Researcher: The design is a 63-residue minibinder against an HTH tetR-type domain-containing protein.

Target: MSENSQSRRGRPANEALGQTIADAACELFVELGFQATTMDKVAKRAKISKLSIYRHFENKEALFSAAIAAHCQQFAPQALFEGVGGSAEDQLMAVGSTLLRTLLSPDVRSVEAMIMADKTNQKSLSKRQYEAGPAYVIAQIEALLRQLHAKAVLNVPDPLQSARLFAALFKGSDLLIIARFDEAKAEDDDEIESYCRSAVAMFIAAHGRTDHAGE

Starting binder: MIKIKSPKERSKIKRLFYAQYYLAKIKGDKKGFEALLEKIDKTPHPSFKKIREKVKEALKEMS

Computed backbone of the complex, before any changes:
Amino acid sequence: MSENSQSRRGRPANEALGQTIADAACELFVELGFQATTMDKVAKRAKISKLSIYRHFENKEALFSAAIAAHCQQFAPQALFEGVGGSAEDQLMAVGSTLLRTLLSPDVRSVEAMIMADKTNQKSLSKRQYEAGPAYVIAQIEALLRQLHAKAVLNVPDPLQSARLFAALFKGSDLLIIARFDEAKAEDDDEIESYCRSAVAMFIAAHGRTDHAGE
Amino acid sequence: MIKIKSPKERSKIKRLFYAQYYLAKIKGDKKGFEALLEKIDKTPHPSFKKIREKVKEALKEMS
């Protein structure tokens, strides 16, 4: 009996196919809106059969959640949050820069605009977006901050709230408004880095260690 | 040489380069920086100049 070998082979290729489907879905949601996007249209855009798309995703709601999650995990992998080395500044810069660059990306901004324009489905789409992306990121930041606290590198008495506030430092950047009318400035690497270093420095200063000299 | 087909694709590639840079930085991974520099040089575009400089600076600091 060799069915097990068939069910497990091609794992990287299957994930690549899932990513191709997620990318096609994101394009169509932005172009047509959620209501007008169908599984058949996504299959056609991705150049796969209807059977193949339903093998991966039960419905377009699941596909929407998967598209958000795929983009989030592609650019903010768990390894970024594992606290493997470097200073707290280096770790928080890696997370913060990644988060801000993701938020500034055309893909993320277009999906947010699509959700805000959909008066019928806005509540359910917002919940799915939050669960698939932001909730994951906040949970990973919380876990990192718990590690830094346990090692007395930072003093973080409320890791969940500090994680929410850390994420907010990037979500609240005026670069996200500027991106709507000056894409070149929003892609300026020096501007992005300067903002992230300042935000990280302020966050670290607010979380001074109980028994550590300096920052 | 890899050709960039659109501004959307360029933005995605730049985000991937920065993600790889930060992973290499927090791990102290010299080979990771070397592989990243090779990828950047195979995909030339003016918007990658700054990340290329950051990778080269990191490699110099580790030599």

How does it sit?

Modeller: Every structure and outcome here is computed, not measured. Binder helix 1 lies across target F75, L80 and A94, with basic residues reaching target D107, E187 and D189. From binder helix 3, K50 and K54 pair with target D190 and E193. This design is our first reference. Mutated positions always belong to the binder, and the residues they touch to the target.

Researcher: What does R15Y do? R15 touches target F75, R101 and S105 and pairs with D107.

Modeller: It is expected to hurt. Tyrosine keeps the packing and adds L104, but loses the salt bridge. A rigid ring may suit this partly polar spot poorly.

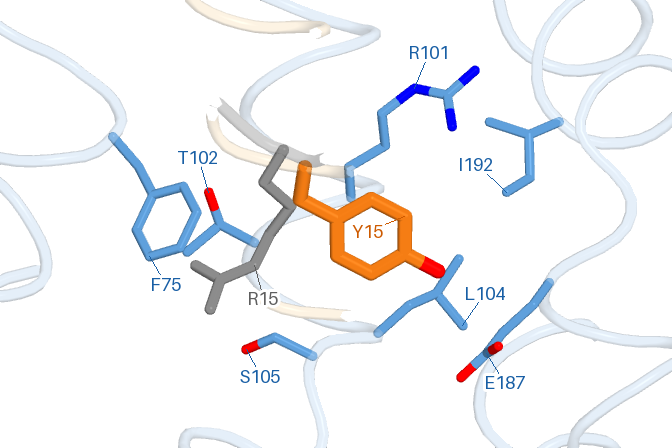
R15Y near target F75, R101 and S105, with the old side chain gray, the new one orange and target residues blue. Each close-up shows one of several predicted models, with close polar atoms joined by dashes; the discussion ignores those that don't recur across predictions.

Researcher: And K12T/R15M/Y22F/I26L? Besides R15's contacts, K12 meets D23 and F75, Y22 covers M93, A94 and S97, and I26 touches L80 and V84.

Modeller: The modelled interaction gets weaker. F22 keeps its partners, L26 shifts to D90 and Q91, and positions 12 and 15 lose salt bridges. No single cause is isolated.

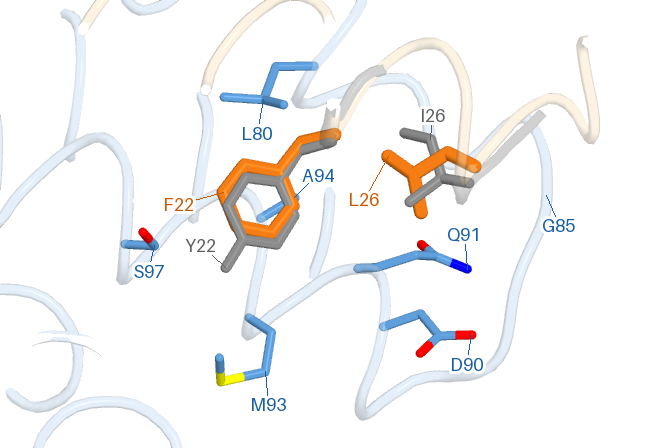
I26L and Y22F near target L80, Q91 and A94.

Researcher: What about S11T/R15G/Y22D/I26W, where S11 only grazes P106 and E187?

Modeller: This is expected to hurt greatly. T11 gains a hydrogen bond to E187 and W26 reaches L80, but G15 hardly touches anything and D22 leaves M93. Glycine may also loosen the helix.

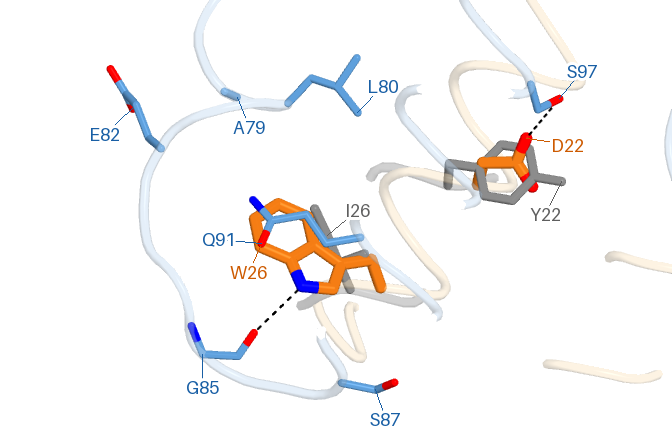
I26W and Y22D near target L80, Q91 and S97.

Researcher: How does R15M/L16V/K25L/I26Y fare? L16 rests on Q74 and F75, and K25 skims D90.

Modeller: The modelled interaction gets much weaker. The binder has no reliable placement, so contacts cannot explain why.

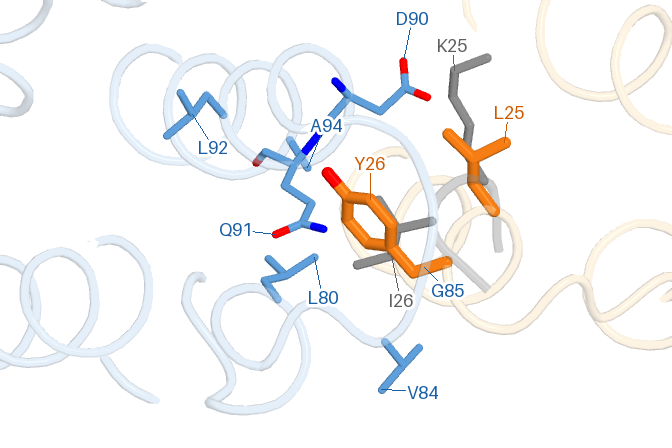
I26Y and K25L near target L80, V84 and D90.

Researcher: And Y22F alone, over M93, A94 and S97?

Modeller: Little change is expected. Phenylalanine covers the same residues, suggesting the hydroxyl is dispensable.

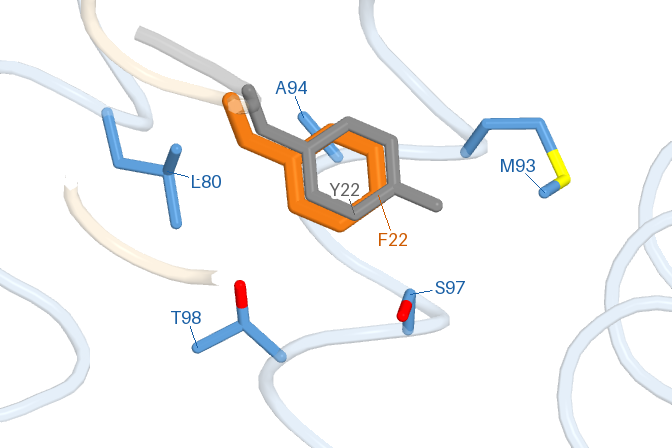
Y22F near target M93, A94 and S97.

Researcher: What of S11K/Y18R/I26A/K50P? Y18 lies against R101 and hydrogen-bonds to D189, while K50 pairs with D190.

Modeller: The set is expected to hurt badly. No dependable pose emerges. Proline could disrupt helix 3, and arginine could repel target R101, but both are conjecture.

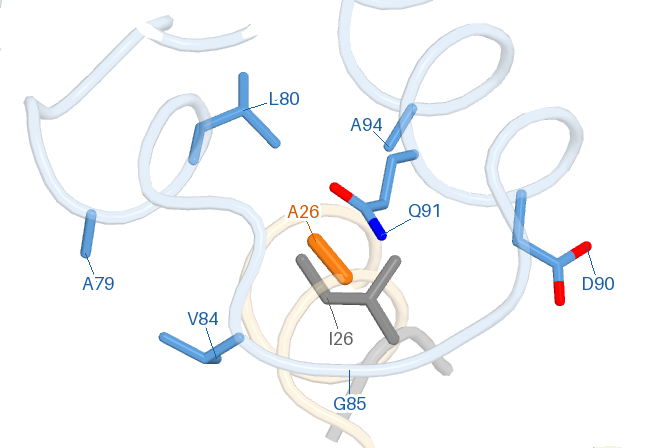
I26A near target L80 and V84.

Researcher: What happens with A19L? The alanine just brushes F75.

Modeller: The modelled interaction gets stronger, and this becomes the reference. Leucine reaches F75, P77 and L80, probably filling hydrophobic space that alanine leaves open.

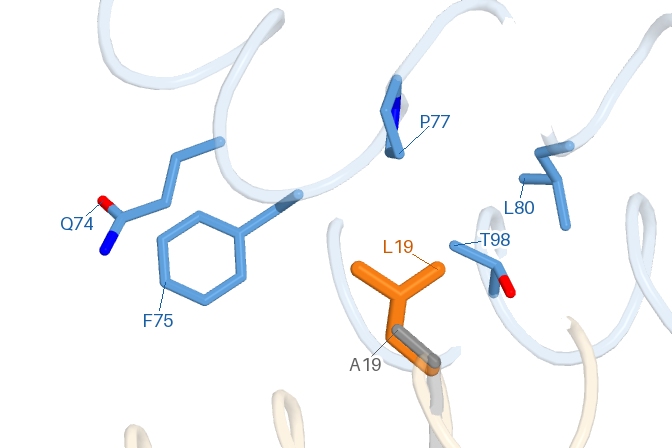
A19L near target F75, P77 and L80.

Researcher: And K12R? In this reference, K12 leans on F75.

Modeller: The prediction hardly moves, so lysine stays. Arginine keeps F75 and adds a hydrogen bond to Q74, with no evident benefit.

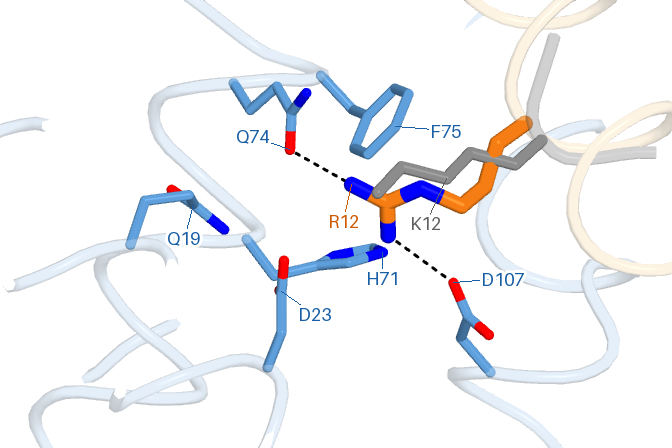
K12R near target Q74 and F75.

Researcher: How about Y18W, against R101 and D189?

Modeller: It is expected to be neutral and is not kept. Tryptophan preserves the packing and the D189 hydrogen bond, so either ring seems adequate.

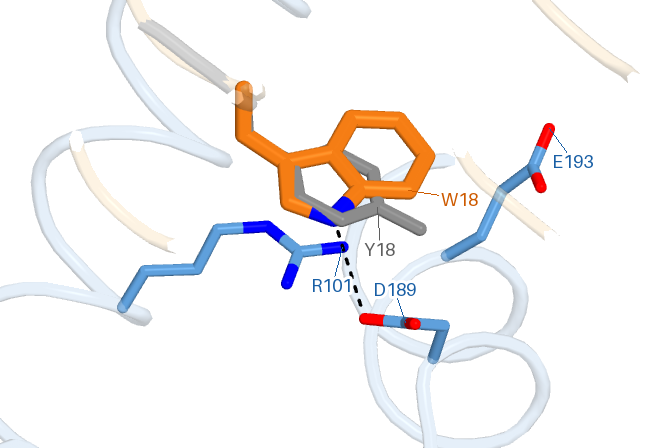
Y18W near target R101 and D189.

Researcher: And R10K, at the salt bridge with E187?

Modeller: The modelled interaction holds steady, and arginine stays. Lysine makes the same bridge, so the positive charge probably suffices.

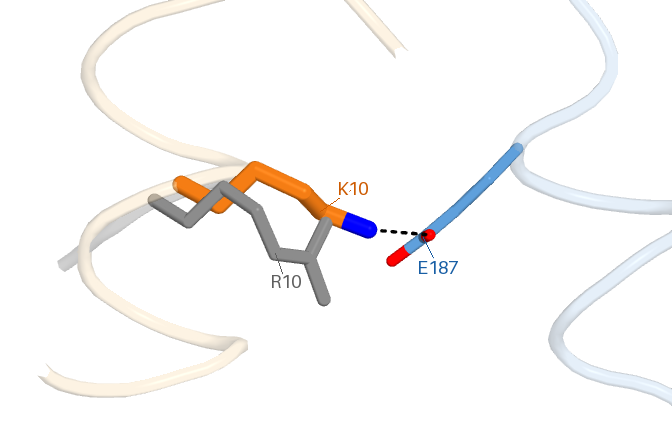
R10K near target E187.

Researcher: What does the trial R10Q/L19I/S47D/K50E give? R10 and K50 pair with acids, L19 sits by F75, and S47 grazes D189.

Modeller: A far weaker modelled interaction. The binder changes pose, putting I19 on P106, R109 and S110. The added negative charges may be repelled by the acidic patch around target D189.

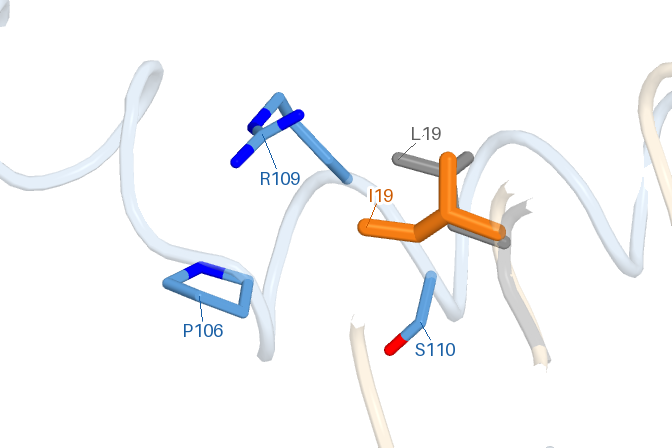
L19I near target P106, R109 and S110, with the old binder laid onto the new pose.

Researcher: And K12E/L16Y/L19T/L23M? The first three positions touch F75, and L23 touches A79 and L80.

Modeller: Together they are expected to hurt. Y16 and T19 only skim F75, M23 moves to P77, and E12 sits near D107. Looser packing and charge repulsion could both contribute.

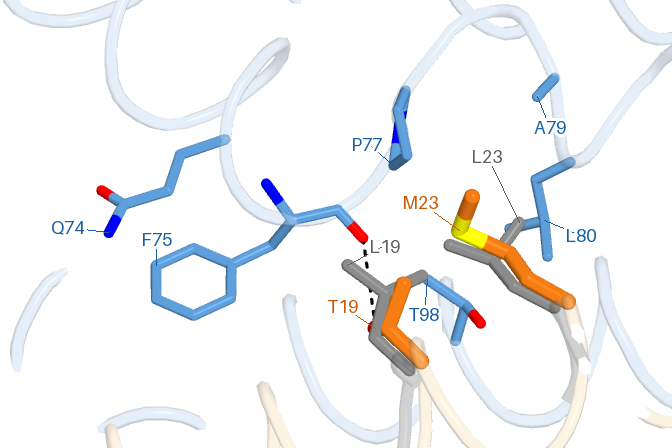
L19T and L23M near target F75, P77 and L80.

Researcher: What about K8M/K14R/L23K/I26F? Here K8 brushes D107, K14 pairs with D189, and L23 and I26 share L80.

Modeller: The modelled interaction weakens. M8 rests on D107 and R14 keeps the bridge, but K23 has no lasting contact and F26 trades L80 for A94. Uncovering target L80 may be the cost.

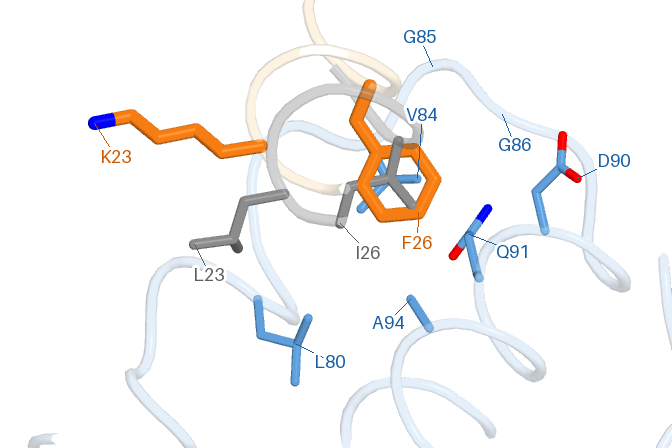
I26F and L23K near target L80, Q91 and A94.

Researcher: And S47Y, where serine grazes D189?

Modeller: No real difference is predicted, so serine remains. Tyrosine lies against E187 while binder R10 loses its bridge there, possibly an even trade.

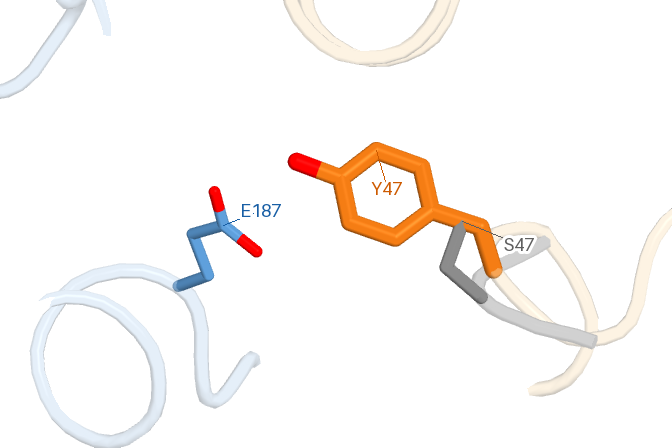
S47Y near target E187.

Researcher: How does R15Q/Y18W/Y22F/I51V fare? R15 now also hydrogen-bonds to H71 and S105, and Y22 to E193. Y18 meets R101 and D189, and I51 has no regular partner.

Modeller: It is expected to help, and all four mutations enter the reference. Q15 keeps F75, gives up the D107 bridge and hydrogen-bonds to T102. W18 and F22 retain most of their packing, and binder K50 gains a bridge to E193. Both aromatic swaps are neutral singly, hinting at Q15, V51 or a combined effect.

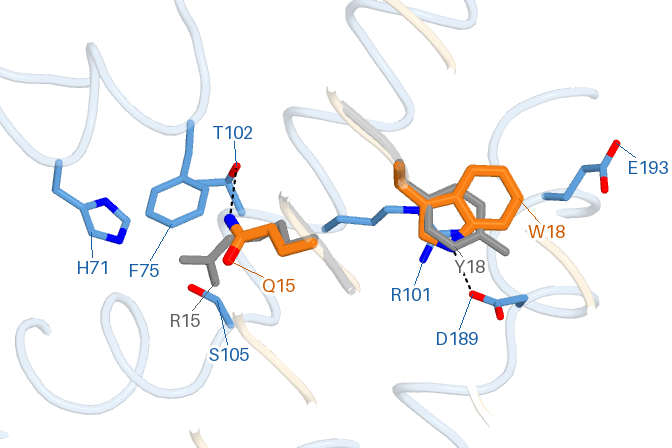
R15Q and Y18W near target F75, T102 and D189.

Researcher: And R10E/Q15M/L19E/I26H? Those positions touch E187, T102, F75 and L80 respectively.

Modeller: The modelled interaction gets far weaker. In a different pose, E10 is disengaged, E19 pairs with R109 and H26 meets M116. Glutamates probably suit neither the acidic nor the hydrophobic part of the original site.

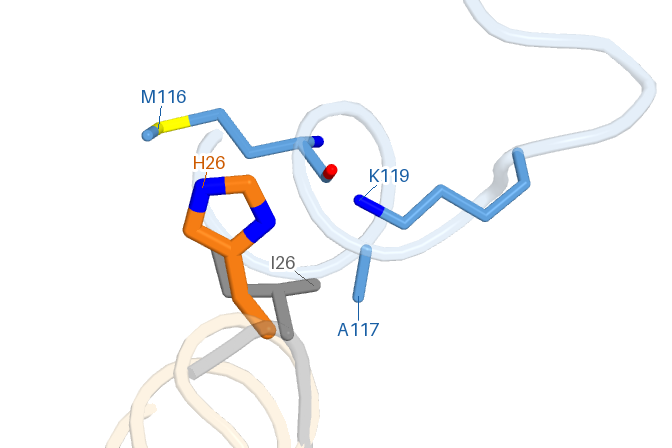
I26H near target M116, with the old binder laid onto the new pose.

Researcher: What of Q20L? Q20 makes no persistent contact.

Modeller: It is expected to neither help nor hurt, and glutamine stays. Leucine finds no partner either, which likely explains it.

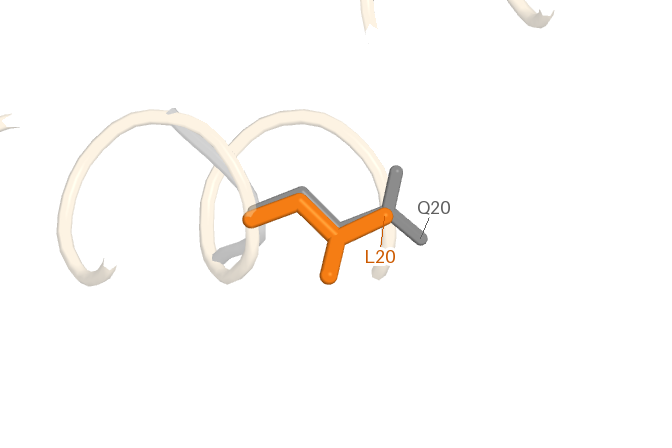
Q20L, with no target residue close enough to draw.

Researcher: And L19F/F22N/K25R/I26K? L19 touches F75 and P77, F22 covers M93, A94 and S97, K25 skims D90, and I26 meets L80 and Q91.

Modeller: This is expected to hurt severely. F19 and R25 keep their partners, and N22 and K26 gain hydrogen bonds, but N22 loses M93 and binder L23 leaves L80. The polar bonds apparently fail to replace the packing, though no mutation is isolated.

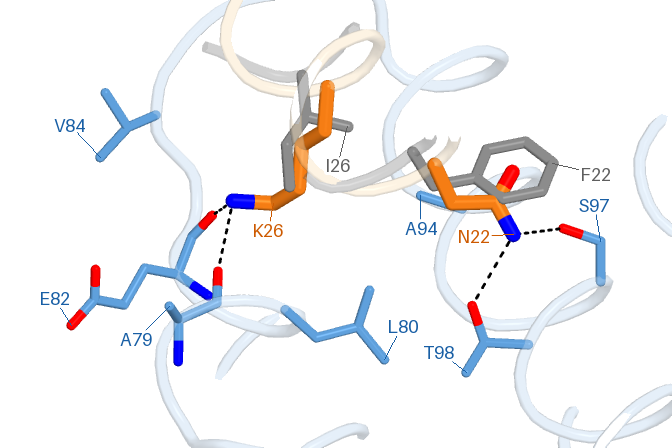
I26K and F22N near target L80, A94 and S97.

Researcher: Which design is best overall?

Modeller: The one carrying R15Q/Y18W/A19L/Y22F/I51V, with a confidently predicted interface and a far stronger modelled interaction than the start.

Final binder: MIKIKSPKERSKIKQLFWLQYFLAKIKGDKKGFEALLEKIDKTPHPSFKKVREKVKEALKEMS

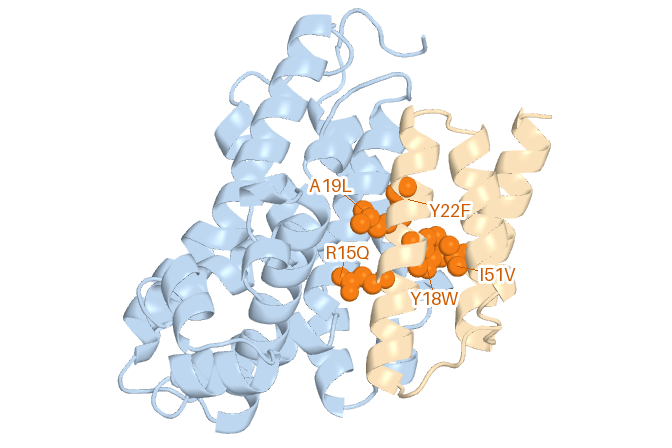
The final complex, with the target pale blue, the binder pale orange and side chains that differ from the start as orange spheres.

Researcher: So what does this target want?

Modeller: The predictions favor a hydrophobic face on binder helix 1. Leucine at 19, against target F75 and P77, has the clearest support, and L16, L23 and I26 extend that face. They favor an aromatic ring at 22 over target M93 and A94, and one that can hydrogen-bond at 18, beside target R101 and D189. Glutamine fits at 15, at least in combination, whereas tyrosine is expected to hurt.

They also favor positive charges at binder positions 10, 14, 50 and 54, facing target E187, D189, D190 and E193. Acids facing that patch and polar replacements at 19, 22, 23 or 26 look best avoided, though that evidence comes from trials with several mutations at once.